# Nanobody contacts with the HscB J domain of Aliivibrio salmonicida

The target was the J domain of the co-chaperone protein HscB homolog from Aliivibrio salmonicida, and the binder was a 123-residue nanobody (VHH). All structures and binding outcomes described here came from calculation, and none was measured experimentally.

Target sequence: NHFELFGLPNQFELDGGLLSAQFLELQKRFHPDNFATSSERDRLLSVQKAAQINDAYQTLKNPVTRAEYILSE

Starting nanobody: QVQLVESGGGLVQAGGSLRLSCTASGRTSSIAMMAWFRQAPGKERDRVSAIFLALDLTWYHDSVKGRFTISRDNAKNTVYLQMNSLKPEDTAVYYCAAYKPNRRRGYLEPDYWGQGTQVTVSS

The site was mostly helical, running from target E40 to T59, with the nearby H31 and P32 at its edge. Residues are numbered sequentially along each chain, without an antibody numbering scheme. Mutations always refer to the nanobody, and each candidate was made from and compared with the best design so far.

## CDR2 and CDR3 around target A51

The first candidate, carrying L55Y in CDR2 and Y107L in CDR3, was predicted to bind far more weakly than the starting design. Binder L55 had only grazed target Q27 and N54, whereas Y107 had lain against target A51 and D55, hydrogen bonding to D55 and, through its backbone, to Q48. Leucine lacks both the ring and the hydroxyl, but the complex could not be modelled reliably and neither mutation could be singled out.

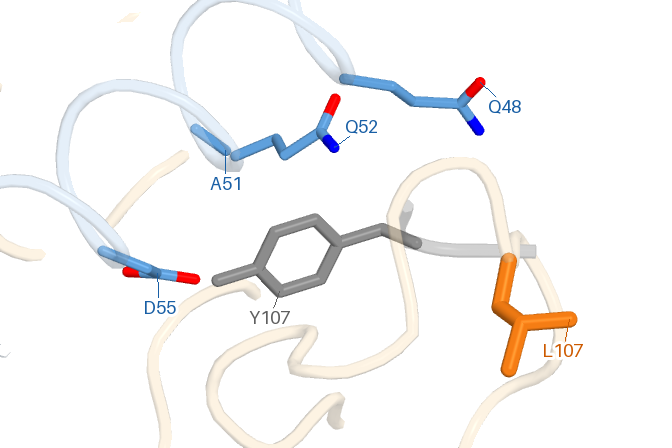
Y107L is overlaid on the earlier pose near target Q48, A51, Q52 and D55, with the old side chain gray, the new one orange and target residues blue. Here and below, any dashes link polar atoms that lie close in one sampled model; only those that persist from model to model count as bonds in the text.

F52V with T58V, both in CDR2, was predicted to improve binding. Binder F52 had contacted target A51 and N54, and the smaller valine kept only A51, while position 58 barely reached target V47 before or after. Elsewhere, binder M33 and Y107 gained packing with target Q48, and L55 with A50, although Y107 lost its packing with D55 and binder R104 its salt bridge to target E73. Removing the ring may have let neighboring residues settle against the helix, though the mutations were not tested separately. Both were carried forward in the new best design so far.

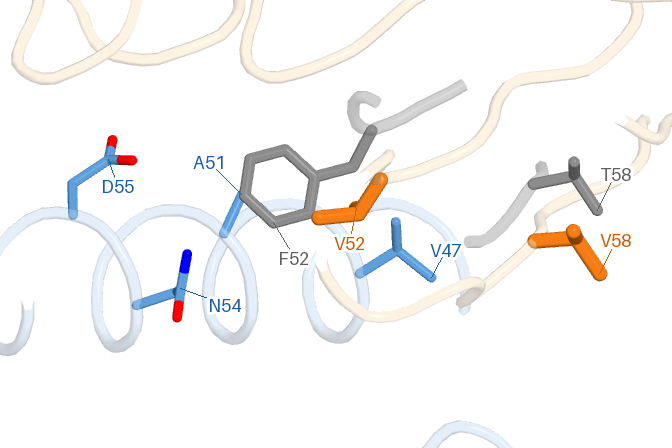
F52V and T58V are shown with target V47, A51, N54 and D55.

The calculation disfavored V52P combined with L57V. Binder P52 reached target V47 as well as A51, while the shorter V57 kept target P32 but lost H31. Proline removes a backbone NH and restricts the chain, which may have offset its added contact.

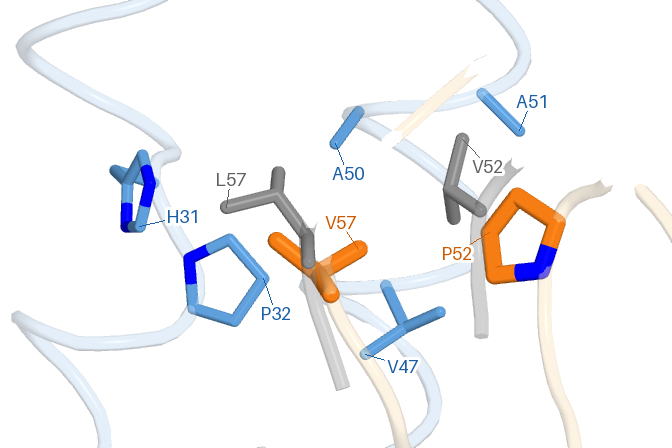
L57V and V52P are shown with target H31, P32, V47, A50 and A51.

Pairing L55Y with P101H in CDR3 was expected to reduce affinity sharply. Binder Y55 gave up the leucine's contact with target A50 and hydrogen bonded to Q27 and N54. H101 added a hydrogen bond to target D55, which the proline had merely rested against, and binder M33 lost target Q48. The new polar bonds may not have repaid the lost packing and loop rigidity.

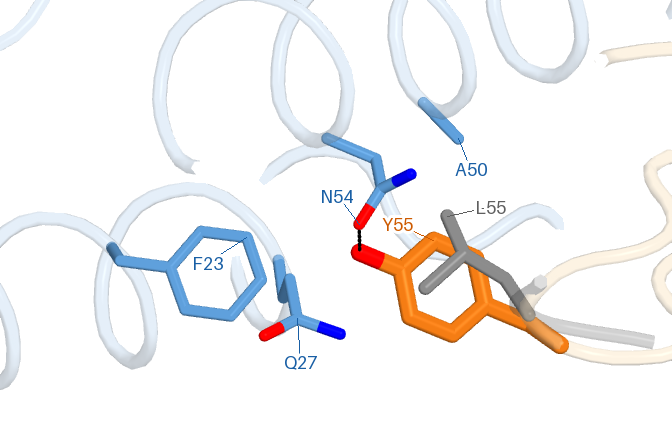
L55Y is shown with target F23, Q27, A50 and N54.

## CDR2 and the neighboring loops

V52I together with W59L was predicted to impair binding severely, and no dependable model of the complex emerged. Binder V52 had contacted target A51, while W59 had covered R43 and L44 and hydrogen bonded to the E40 backbone. Leucine offers neither the indole's broad face nor its NH donor, a plausible but unisolated cause.

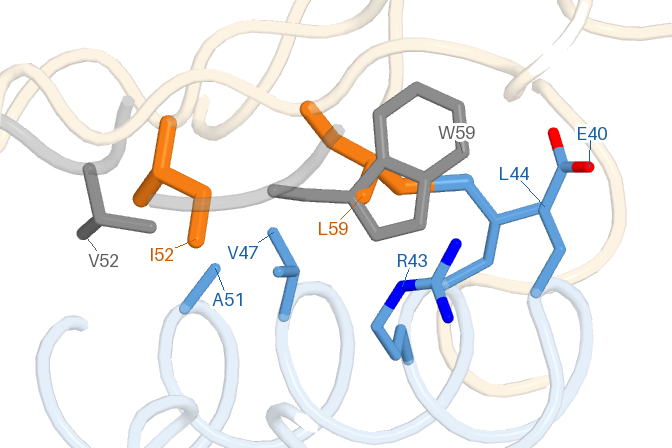
W59L and V52I are shown with target E40, R43, L44, V47 and A51.

Y107T alone was strongly disfavored by the calculation. The threonine preserved the backbone hydrogen bond to target Q48, but lost the tyrosine's packing across Q48, A51 and Q52 and its hydrogen bond to D55. Although it also has a hydroxyl, threonine was presumably too short to span this surface.

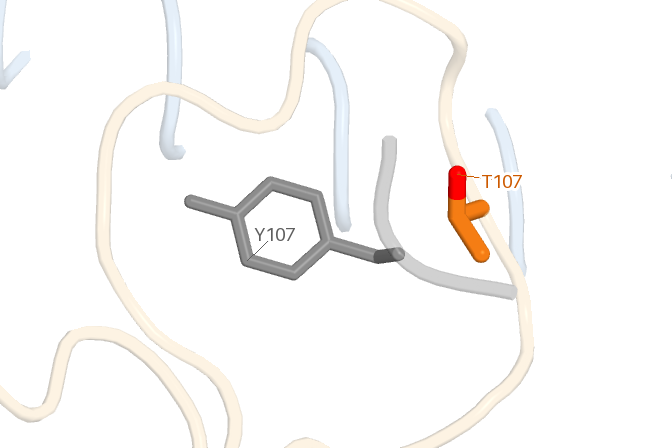
Y107T is shown with the old binder overlaid on the new pose and no target residue in drawing range.

L57V on its own left predicted binding essentially unchanged and was not retained. The valine again held target P32 and lost H31. Binder W59 gained contact with target V47, while binder H61 lost its hydrogen bond to E40. This tolerance pointed to the proline as the likelier liability in the earlier V52P/L57V pair.

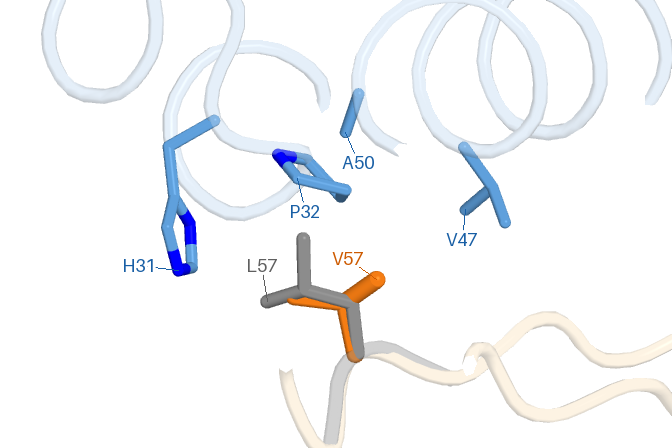
L57V is shown with target H31, P32, V47 and A50.

A candidate with A54V and W59Y was predicted to bind much more weakly. Binder V54 made fuller contact with target N54 than alanine had, and Y59 hydrogen bonded to target E40 while touching R43, L44 and V47. However, the tryptophan's bond to the E40 backbone was gone, binder D62 lost its packing and backbone hydrogen bond with E40, and M33 lost target Q48. Either mutation may have shifted the surrounding interface.

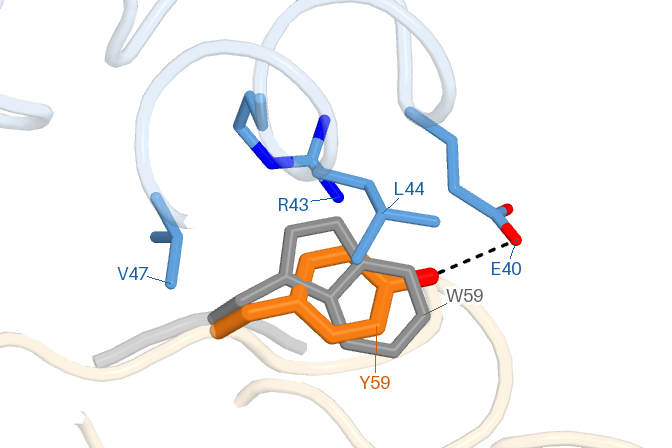
W59Y is shown with target E40, R43, L44 and V47.

Combining V52M with W59L was also expected to reduce affinity greatly. No trustworthy pose was obtained, so the fate of the contacts with target A51, E40, R43 and L44 was unknown. The recurrence of W59L cast suspicion on the loss of tryptophan, although both candidates containing it also enlarged position 52.

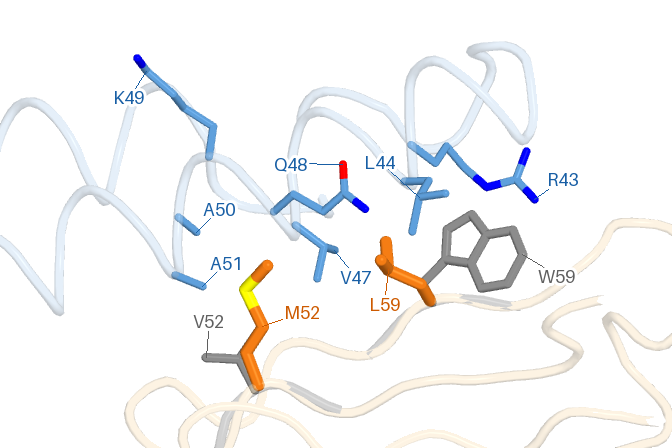
W59L and V52M are overlaid on the earlier pose near target R43, L44 and V47 through A51.

A32G in CDR1, with L55T, was predicted to weaken binding substantially. Glycine lost the alanine's marginal contact with target D55. Threonine only brushed target N54, where leucine had fitted against A50 and N54, and binder M33 and L57 lost target Q48 and H31, respectively. Reduced nonpolar coverage and a looser CDR1 were both possible explanations.

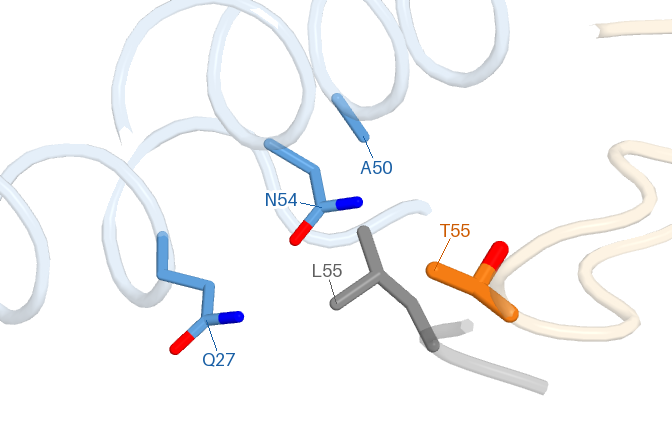
L55T is shown with target Q27, A50 and N54.

## The helix face from target Q48 to T59

The CDR3 mutation N102L was predicted to impair binding. Leucine kept the backbone hydrogen bond to target D55 and touched Q52, but lost the asparagine's packing with D55 and its hydrogen bond to T59. This polar patch appeared to suit an amide better than a hydrocarbon.

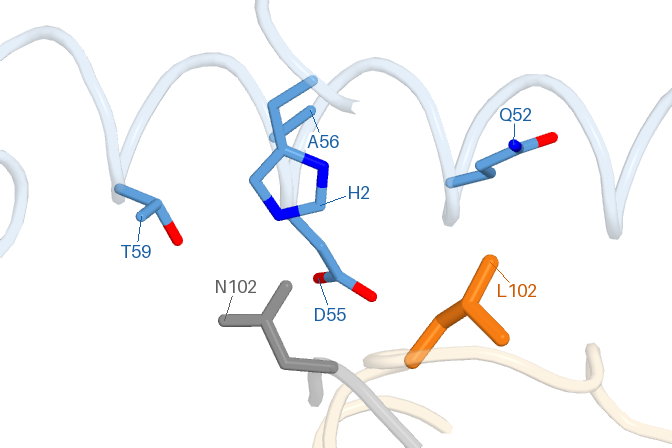
N102L is shown with target H2, Q52, D55, A56 and T59.

With V52T, the nanobody was predicted to bind more weakly. Valine had sat against target A51, whereas threonine only skimmed V47 and A51. Because the two side chains are similar in shape, the likely cost was placing a hydroxyl against a nonpolar surface.

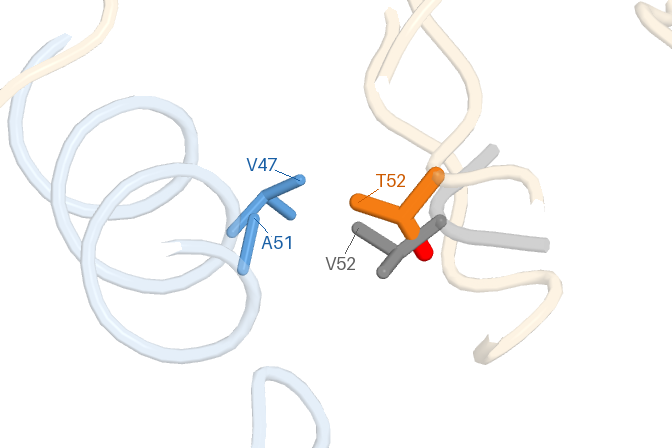
V52T is shown with target V47 and A51.

N102D with Y107F was disfavored by the calculation. Binder D102 kept the backbone bond to target D55 but lost the hydrogen bond to T59, and it brought a negative charge close to D55. F107 retained the tyrosine's packing and backbone bond but, lacking the hydroxyl, could not hydrogen bond to D55. Their separate contributions remained unresolved.

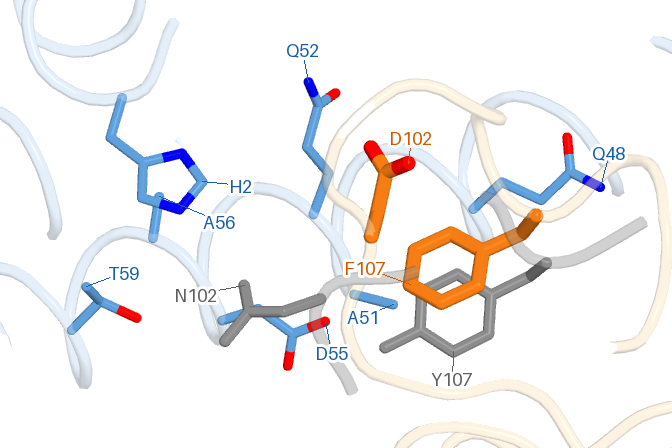
Y107F and N102D are shown with target H2, Q48, A51, Q52, D55, A56 and T59.

A large drop in affinity was expected for A54N with Y107W. The new asparagine made only glancing contact with target N54 and Q58, adding little over alanine. Tryptophan still covered target Q48, A51 and Q52, but the hydrogen bond to D55 disappeared, as did the contact of binder M33 with Q48. A larger ring did not appear to replace tyrosine, though A54N may have shared the cost.

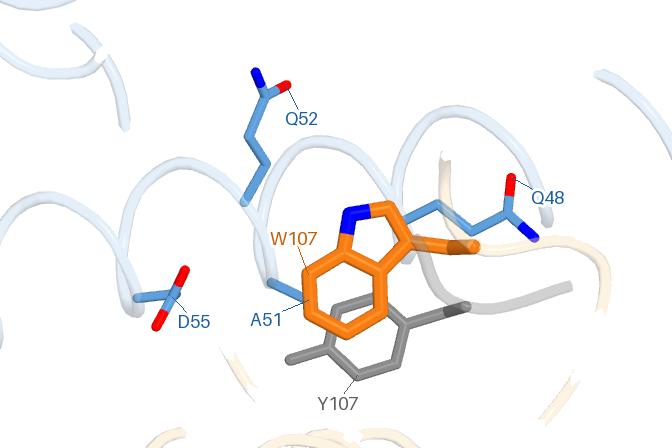
Y107W is shown with target Q48, A51, Q52 and D55.

Y107K was predicted to weaken binding markedly. Lysine might in principle have paired with target D55, yet it made no persistent target contact, and even the backbone bond to Q48 was lost. A flexible charged chain seemed a poor substitute for a flat ring on this helix.

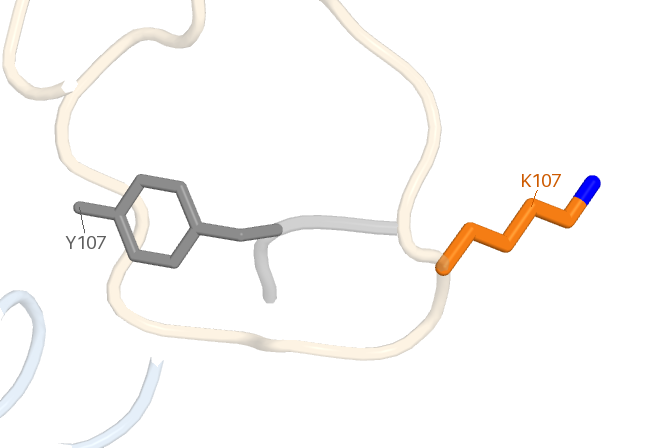
Y107K is shown with the old binder overlaid on the new pose and no target residue in drawing range.

The calculation also disfavored Y107I, though less heavily. Isoleucine abandoned target Q48, A51, Q52 and D55 and lay against R41, L44 and L45 instead. It found nonpolar partners there but formed no hydrogen bond, suggesting that hydrophobicity alone could not hold CDR3 in place.

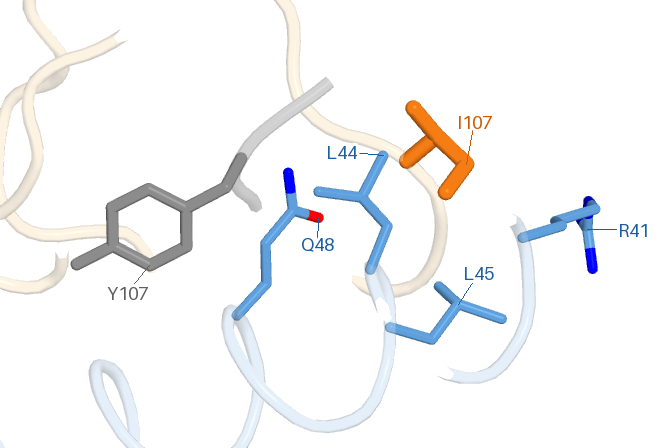
Y107I is shown with the old binder overlaid on the new pose, near target R41, L44, L45 and Q48.

## The patches around target P32 and D55

L57M was predicted to strengthen binding. Methionine preserved the leucine's contacts with target H31 and P32 and also reached A50. Its longer, unbranched side chain probably bridged these residues better than leucine or valine could. This candidate became the best design so far.

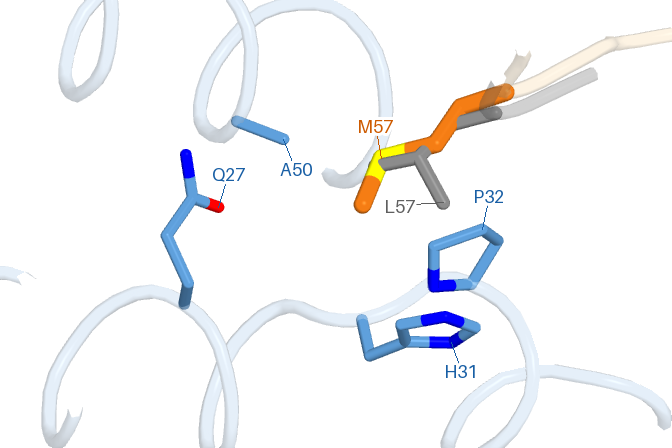
L57M is shown with target Q27, H31, P32 and A50.

P101A was expected to reduce affinity. Proline and alanine each made only slight contact with target D55, so direct contacts did not explain the result. The adjacent binder N102 lost its packing with D55, suggesting that proline had helped position the loop.

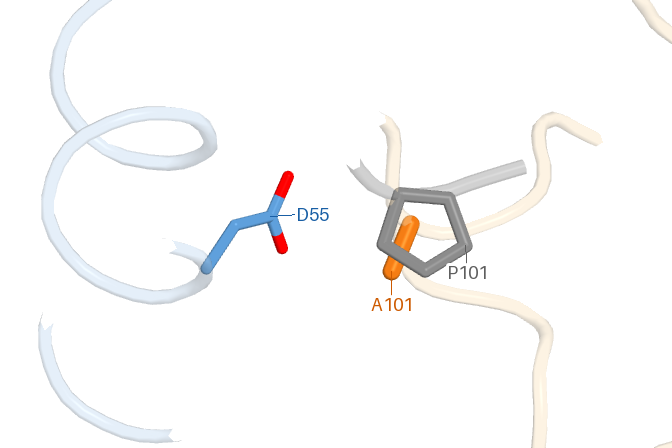
P101A is shown with target D55.

A54G together with Y107H was predicted to impair binding heavily. Glycine, like alanine, scarcely reached target N54, and histidine kept only the backbone bond to Q48. Binder N102 lost its interactions with target D55 and T59, while binder L108 gained contact with L44 and L45. This pattern suggested a displaced CDR3, although the part played by A54G was not isolated.

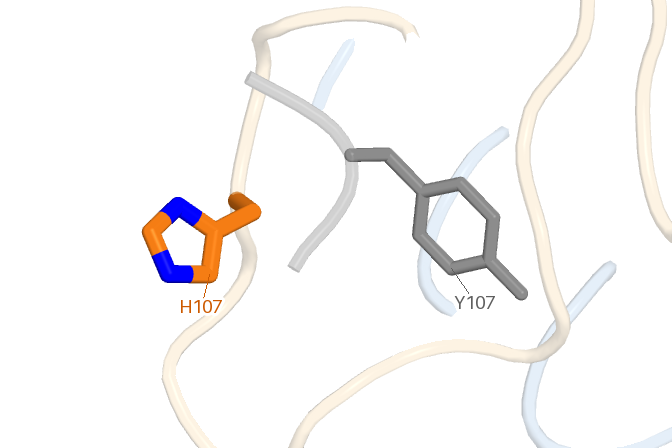
Y107H is shown with the old binder overlaid on the new pose and no target residue in drawing range.

## The assembled interface

The best design overall carried F52V, T58V and L57M. Its interface was modelled with confidence, and it was predicted to bind far more tightly than the starting nanobody.

Final nanobody: QVQLVESGGGLVQAGGSLRLSCTASGRTSSIAMMAWFRQAPGKERDRVSAIVLALDMVWYHDSVKGRFTISRDNAKNTVYLQMNSLKPEDTAVYYCAAYKPNRRRGYLEPDYWGQGTQVTVSS

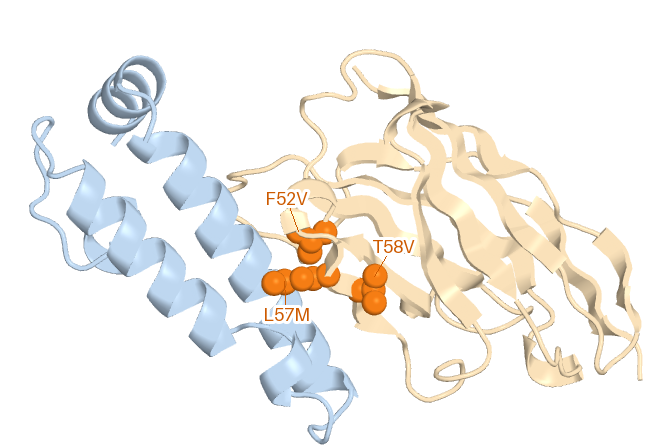
The final complex is shown with the target pale blue, the binder pale orange and the side chains that differ from the start as orange spheres.

In CDR3, the predictions favored tyrosine at binder position 107, with its ring across target Q48, A51 and Q52 and its hydroxyl available to D55. Every candidate that replaced it fared worse, whether the change came alone or in a pair. They also favored asparagine at 102 for target D55 and T59, with proline at 101 beside it.

In CDR2, the calculation preferred nonpolar side chains of suitable size: a compact valine at 52 against target A51, and methionine at 57 spanning H31, P32 and A50. Tryptophan at 59, facing target E40, R43 and L44, and leucine at 55, facing A50 and N54, appeared worth keeping, although both were changed only in pairs. Binder framework residues Y60, H61 and D62 supplied further hydrogen bonds to target E40 and R43, including a D62 salt bridge to R43, but were never varied.

The predictions argued against a polar side chain at 52, a hydrophobic one at 102, and short, aliphatic or charged replacements at 107. New hydrogen bonds or extra contacts were not favored in candidates that also lost established packing along the helix.